# Fitting a nanobody to an Enterococcus DUF1659 protein

How does a nanobody cover a greasy patch while satisfying the charges and exposed backbone around it? This site on the DUF1659 domain-containing protein from Enterococcus posed that problem, with phenylalanines and leucines lying beside charged helix residues and a polar loop. All structures and binding effects described here were predicted by computation, not measured.

Target sequence: MKTHVSTNLAVTFLEPGKERLTKQKFNNSIENPVEADVLTFGRAFSQLLPEDVAYNSVIETKEVEYTE

Starting nanobody: QVQLQESGGGLVQPGSSLRLSCAASGFNFSKYDMHWVRQAPGKGPEWVSIISVYLQFANYATSVKGRFSISRDNPSKTLYLQMNSLRPEDSAVYYCARTADNQGRIVPAFHPPAYRGQGTQVTVSS

Modelled complex:
């Protein structure tokens, strides 16, 4: 039996003076969000970050459990 | 025509609670993700919380998770932020914000600026 456990998102961006991307996590999204909505969300969220922060991407992480 | 008006701030001692309100008008409130953002003097804006219609979640910045709670009342077109266990570092002007149109629309590479009100001051001081 295949069971959906969670779908989480993370918006990634580069803060000034840092060499690694920073992630802002968003937990408990709906299962299988539409790509256009995810991209809209990421770009919209980036408008709330400081001007010197560079938006990069949105990462979707899905957890699924298999049991008998 | 989009209007957002924050209220409920004040001067409080550490450990106190406050509830912020944001009255919205001029758009279909129930169809938009809504955010809280704060800005301390001399600092850039800091995202605090979201309540999302499209992704059906509420989420928080790490610095406030477990202490703050976002909610909305669509009939009254009002967004709320319940702030518990307030700390001096929570002192800021708090703004509610509506970002770009996210009614499932494709957003172009150029984003219009987010809408926000004039803000409400929260000061946590001994």
């Amino acid at each position: 039996m295949k069971t959906h456990v969670s779908t989480n998102l993370a918006v990634t961006f580069l803060e000034p003076g840092k060499e690694r991307l920073t992630k802002q996590k968003f937990n408990n999204s709906i299962e299988n969000p539409v790509e256009a909505d995810v991209l809209t969300f990421g770009r919209a969220f980036s408008q709330l970050l400081p001007e010197d922060v560079a938006y990069n991407s949105v990462i979707e992480t899905k957890e699924v459990e298999y049991t008998e | 025509q989009v209007q957002l008006q924050e209220s409920g701030g004040g001067l409080v001692q550490p450990g106190s609670s406050l509830r912020l309100s944001c009255a919205a008008s001029g758009f279909n409130f129930s169809k938009y993700d809504m955010h809280w953002v704060r800005q301390a003097p001399g600092k850039g804006p800091e995202w605090v919380s979201i309540i999302s219609v499209y992704l059906q979640f509420a989420n928080y910045a790490t610095s406030v998770k477990g202490r703050f709670s976002i909610s909305r009342d669509n009939p009254s077109k009002t967004l709320y932020l319940q702030m518990n266990s307030l700390r001096p570092e929570d002192s800021a002007v708090y703004y509610c914000a509506r970002t770009a149109d996210n009614q499932g629309r494709i957003v172009p590479a150029f984003h219009p600026p987010a809408y926000r009100g004039q803000g409400t001051q929260v000061t946590v001081s001994s």

Numbering runs sequentially along each chain, and residues belong to the nanobody unless marked as the target's. Each design was made from and compared with the reference, the best design so far.

## Design 1: L55V, G104N, V107H, P108Y

In CDR2, L55 lay against target L9 and F41 and shared a backbone hydrogen bond with target I30. In CDR3, V107 touched target T40, P108 grazed target R43, and G104 had no steady partner. Predicted affinity was far lower. No reliable pose emerged, leaving the cause unresolved.

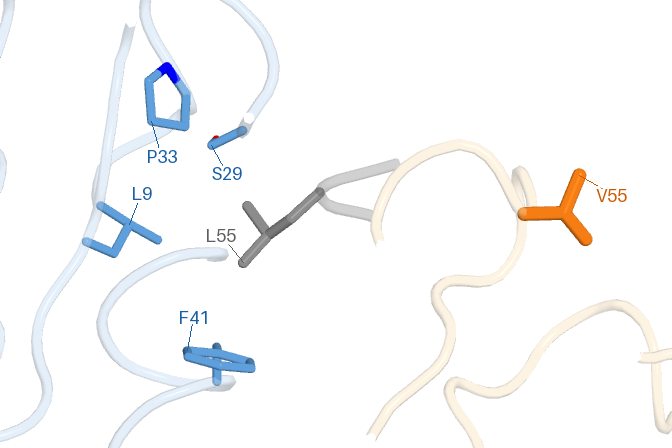
L55V overlaid on the reference pose, with the old side chain gray, the new one orange, and target L9, S29, P33 and F41 blue. Throughout, dashed lines are the polar contacts of just the one model drawn; a bond that most other predictions lack is treated as absent in the text.

## Design 2: Y54K, P108H

Y54 and P108 only brushed target I30 and R43, respectively. The modelled interface improved greatly, and this design became the reference. K54 formed a salt bridge with target D37, while H108 made no lasting contact. Charge pairing was the likely benefit, although neither mutation was tested alone.

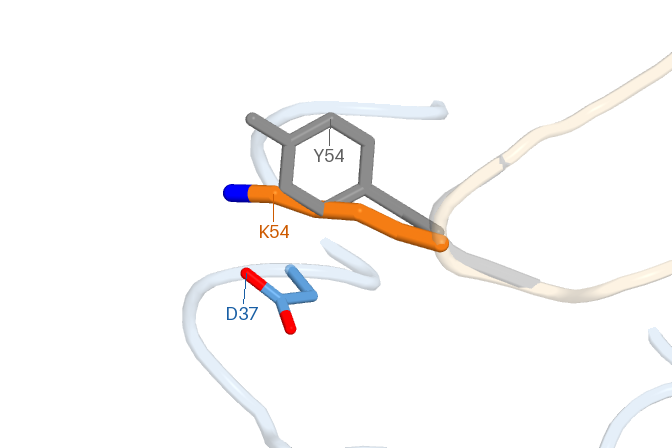
Y54K beside target D37.

## Design 3: L55I

An isomer replaced the leucine resting on target L9 and F41. Predicted affinity fell sharply. I55 kept those contacts and the backbone bond, even adding target S29, D37 and V38, so lost contacts were no explanation. Perhaps branching next to the backbone strained the fit.

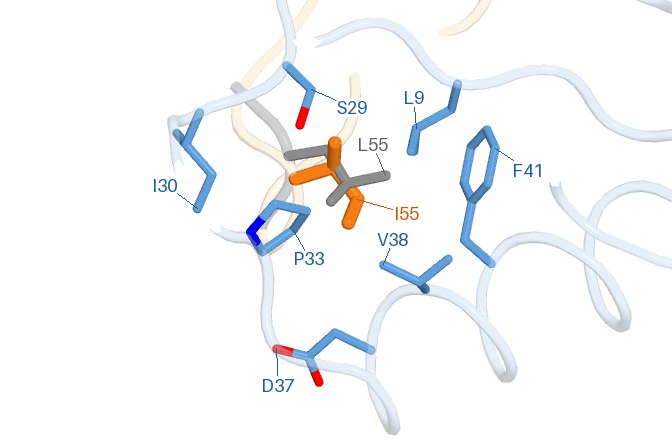
L55I among target L9, S29, I30, D37, V38 and F41.

## Design 4: T99V, I106P, A109I, P112N

Within CDR3, T99 met target A44, Q47 and L48, P112 skimmed target Q47, and I106 and A109 had no regular partners. The modelled interface improved, and all four mutations entered the reference.

V99 sat against target A44 and L48, P106 against target R43 and Q47, and I109 against target L48, while N112 stayed free. More nonpolar cover for the target helix plausibly helped, though this design could not separate the contributions.

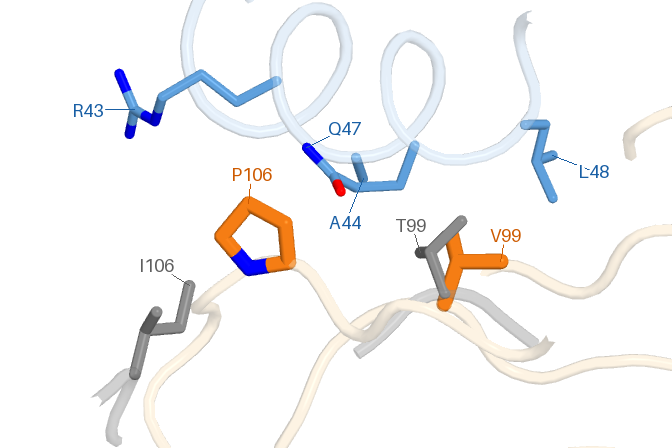
T99V and I106P with target R43, A44, Q47 and L48.

## Design 5: Y32I, K54S, Q56R, I109A

K54, Q56 and I109 contacted target D37, I30 and L48, respectively, while Y32 in CDR1 had no steady contact. Predicted affinity was lower. I32 and R56 behaved like their predecessors, but S54 hardly reached target D37 and A109 lost target L48. Either shortened side chain could have been responsible.

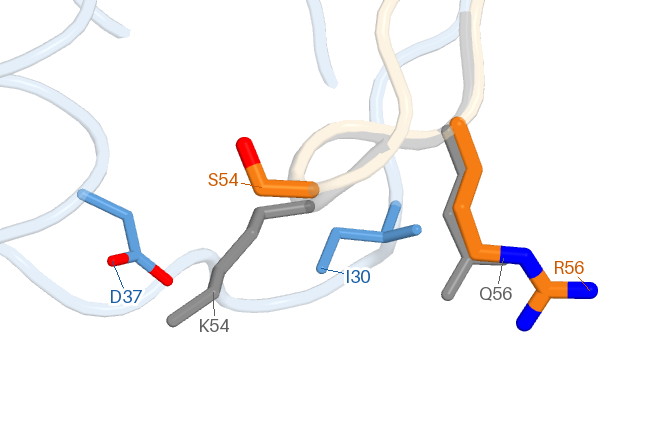
Q56R and K54S near target I30 and D37.

## Design 6: N59W

N59 in CDR2 touched target F26 and hydrogen-bonded to the backbone of target N27. With tryptophan there, the modelled interface deteriorated. W59 reached target Q24, F26 and F45, but the hydrogen bond vanished and framework W47 lost target Q24 and F26. The large ring appeared to compete with its neighbor for the same surface.

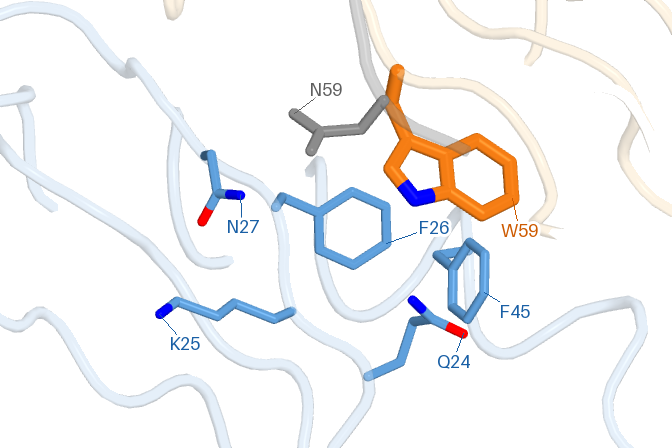
N59W with target Q24, F26, N27 and F45.

## Design 7: P106G

Glycine replaced the proline lying against target R43 and Q47. Predicted affinity dropped. G106 held no steady contact, and new contacts from H108 and H111 did not compensate. Removing the ring probably cost both packing and loop stiffness.

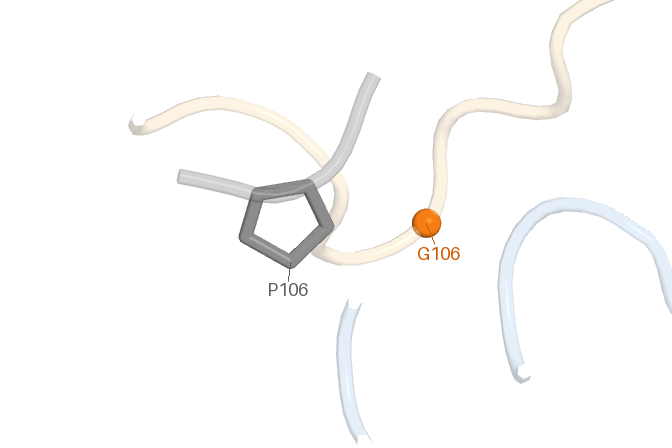
P106G, with the reference overlaid on the new pose and no target residue close enough to draw.

## Design 8: L55Y, F57Y

L55 contacted target L9 and F41, while nearby F57 spanned target F26, N28, S29 and F41. The modelled interface deteriorated severely, and the nanobody could not be placed with confidence. This hydrophobic patch may have lacked room for added bulk and hydroxyl groups.

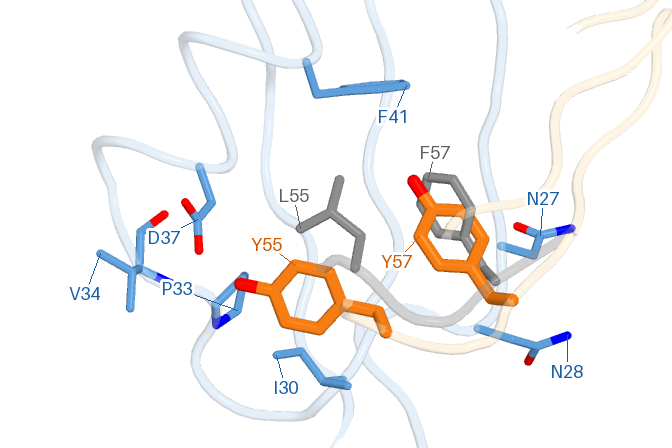
F57Y and L55Y overlaid on the reference pose near target N27, N28, I30, D37 and F41.

## Design 9: F57Y, A58L, V99W, H108W

F57 rested on the patch around target F26 and F41, and V99 on target A44 and L48. A58 and H108 lightly touched target N27 and Q47, respectively. Predicted affinity was much lower, with no dependable pose to inspect. Every mutation added bulk, making crowding a reasonable guess.

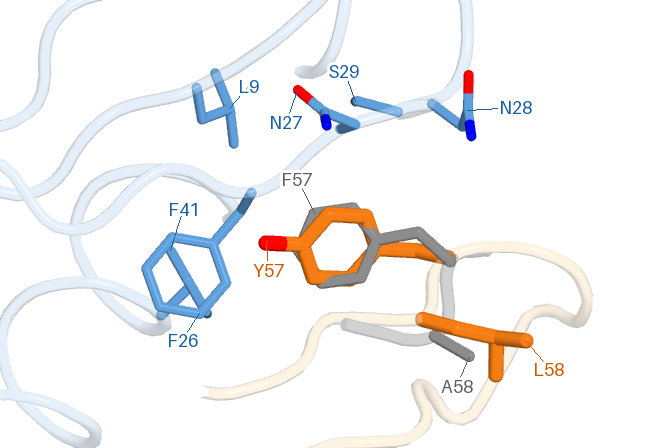
F57Y and A58L overlaid on the reference pose near target F26, N27, N28 and F41.

## Design 10: F57N, G104F, F110Y, H111R

F57 occupied the target's aromatic patch, G104 grazed target T40, H111 hydrogen-bonded to target E51, and F110 had no steady partner. The modelled interface deteriorated greatly.

In a shifted pose, N57 bonded to the backbone of target N27 and R111 formed a salt bridge with target E51, while F104 and Y110 went unused. Packing at positions 57, 106 and 109 disappeared, a loss that apparently outweighed the polar gains.

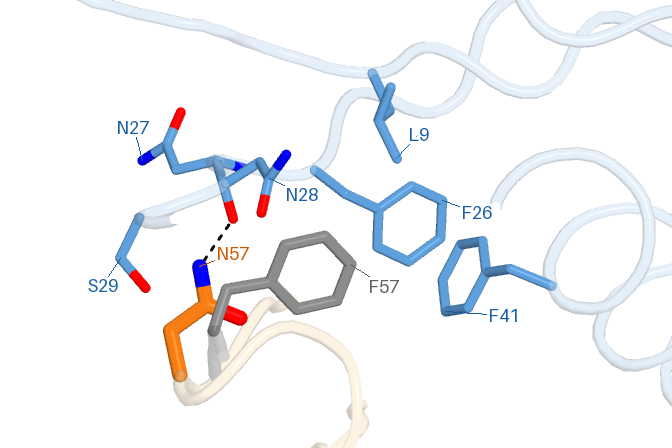
F57N with target F26, N27, N28, S29 and F41.

## Design 11: H35Y

H35 in CDR1 leaned on target L48. Predicted affinity was higher with tyrosine, and this design became the reference. Y35 touched the same residue, so the gain involved no new partner. Its larger ring may have covered the leucine more snugly.

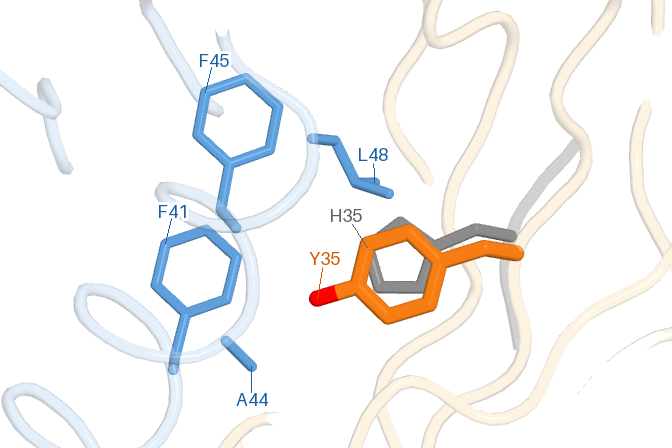
H35Y beside target F41, A44, F45 and L48.

## Design 12: V99T, Q103P

V99 contacted target A44 and L48, whereas Q103 had no stable contact. Predicted affinity fell steeply. P103 reached target R43, but P106 lost it, and both T99 and framework V37 lost target L48. A hydroxyl in a nonpolar cluster or a proline-induced loop change could have done the damage.

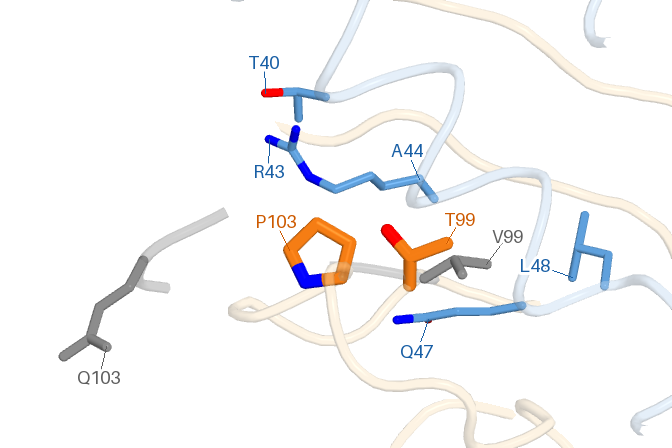
V99T and Q103P with target R43, A44, Q47 and L48.

## Design 13: V107S

V107 made only glancing contact with target Q47. The modelled interface deteriorated with serine. S107 still brushed that residue, but P106 lost target R43 and Q47, and V37 lost target L48. Valine may therefore have helped indirectly, by positioning the loop.

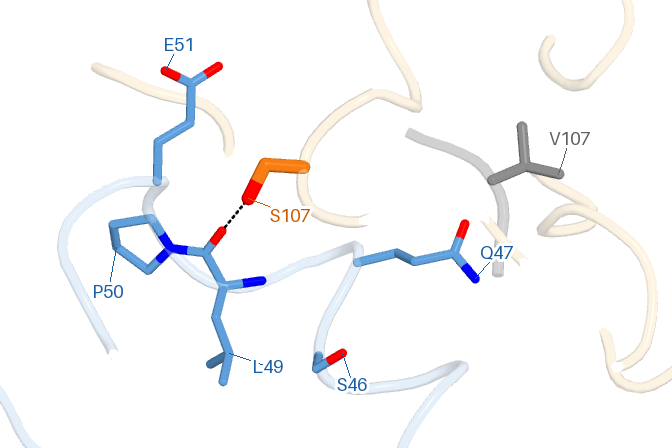
V107S near target S46, Q47 and E51, with the reference overlaid on the new pose.

## Design 14: Q56M, P106H

Q56 lay against target I30, and P106 against target R43 and Q47. Predicted affinity was far lower. M56 kept its partner, while H106 merely skimmed target S46. That pointed toward the missing proline, without excluding a cost from methionine.

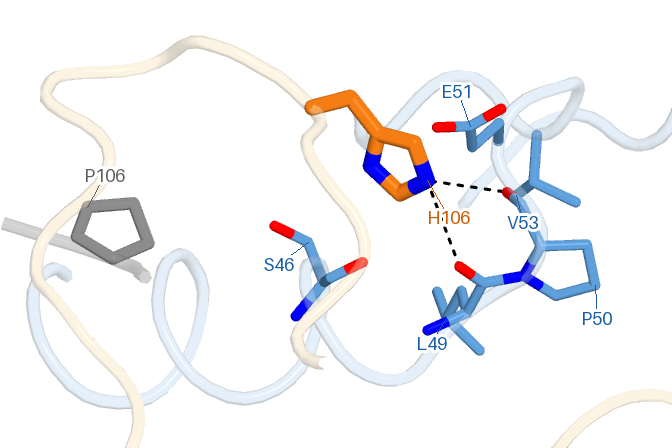
P106H near target S46, L49, P50 and E51, with the reference overlaid on the new pose.

## Design 15: Y35L, V107Y

Y35 covered target L48, and V107 grazed target Q47. The modelled interface deteriorated sharply. L35 scarcely reached target L48, V37 and V99 lost it, and Y107 only brushed target E51. The cluster around the target leucine seemed to loosen, though either mutation could have contributed.

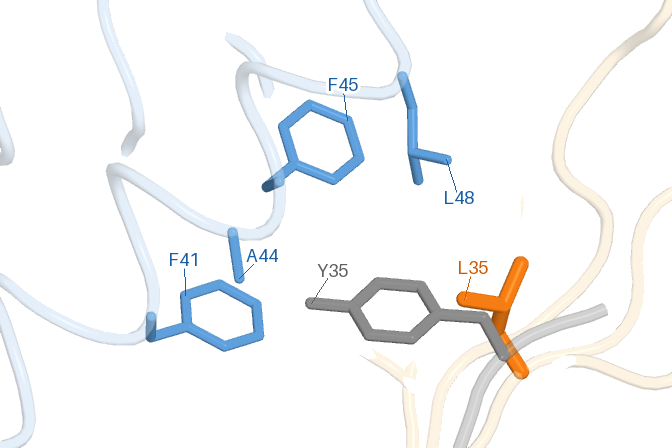
Y35L with target F41, A44, F45 and L48.

## Design 16: P106A

Alanine took the place of the proline on target R43 and Q47. Predicted affinity declined. A106 made only faint contact with target S46 and Q47, and V37 lost target L48. A methyl group apparently could not reproduce the ring's shape or backbone restraint.

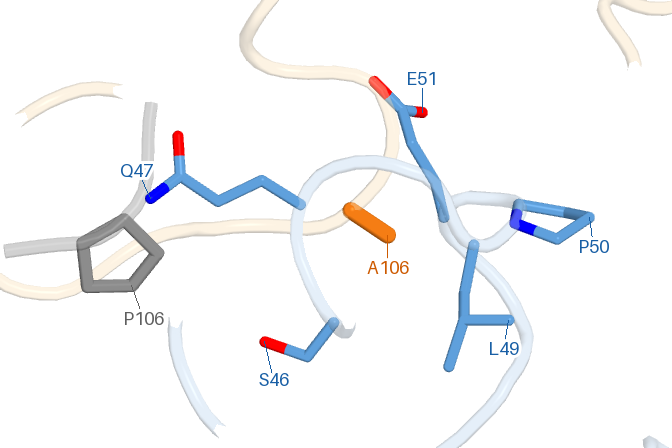
P106A near target S46 and Q47, with the reference overlaid on the new pose.

## Design 17: K54N, F57T

K54 met target D37, and F57 lay across target F26, N28, S29 and F41. Predicted affinity was much lower. N54 hydrogen-bonded to target D37, and T57 to the backbone of target N27 and N28. Because such bonds replace bonds to water, they probably could not repay the lost charge and aromatic packing.

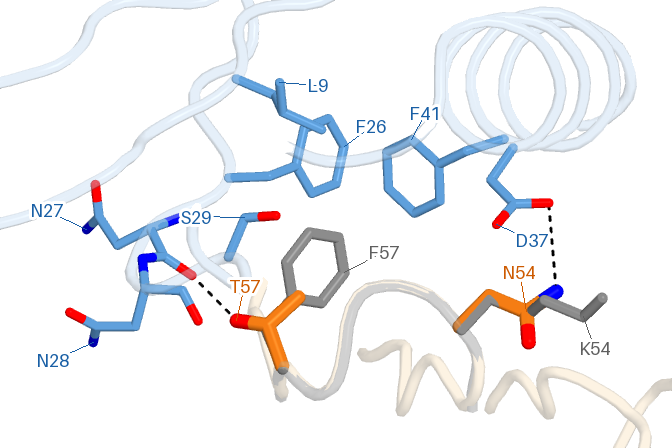
F57T and K54N with target F26, N27, N28, D37 and F41.

## Design 18: N59H

N59 contacted target F26 and bonded to the backbone of target N27. Histidine made the modelled interface deteriorate. H59 preserved both interactions, so the contacts did not explain the decline. As with tryptophan, a ring may have fitted less well than the compact amide.

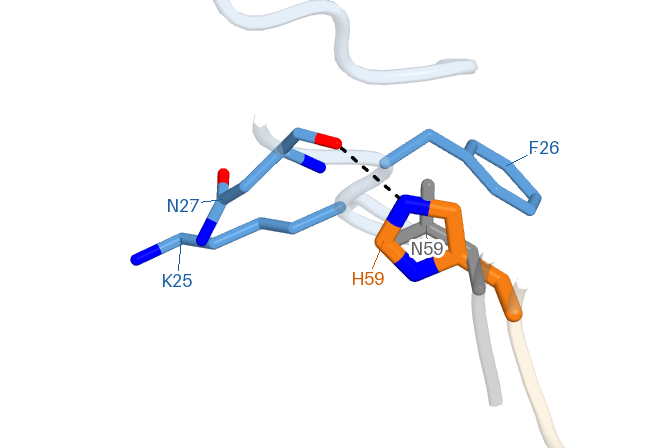
N59H beside target K25, F26 and N27.

## What this target wants from a binder

Design 11 was the best overall, with a confidently modelled interface and far higher predicted affinity than the start. It carried H35Y, Y54K, T99V, I106P, P108H, A109I and P112N.

Final nanobody: QVQLQESGGGLVQPGSSLRLSCAASGFNFSKYDMYWVRQAPGKGPEWVSIISVKLQFANYATSVKGRFSISRDNPSKTLYLQMNSLRPEDSAVYYCARVADNQGRPVHIFHNPAYRGQGTQVTVSS

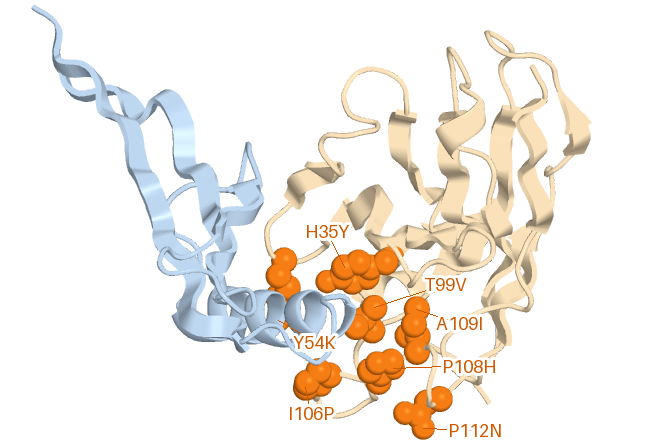
The final complex, with the target pale blue, the nanobody pale orange, and side chains differing from the start as orange spheres.

The predictions favored close hydrophobic packing in two areas. W47, I50, L55 and F57 covered the patch formed by target L9, F26, F41 and F45, while Y35, V37, W47, V99 and I109 surrounded target L48. At the edges, K54 offered a positive charge to target D37, N59 bonded to the target backbone, and P106 rested on the target helix.

Single mutations supported tyrosine at nanobody position 35, leucine at 55, asparagine at 59, proline at 106 and valine at 107. Support for K54, F57, V99 and I109 came only from combined changes. The predictions disfavored reshaping L55, putting rings at 59, replacing P106, and trading F57's aromatic packing for polar contacts.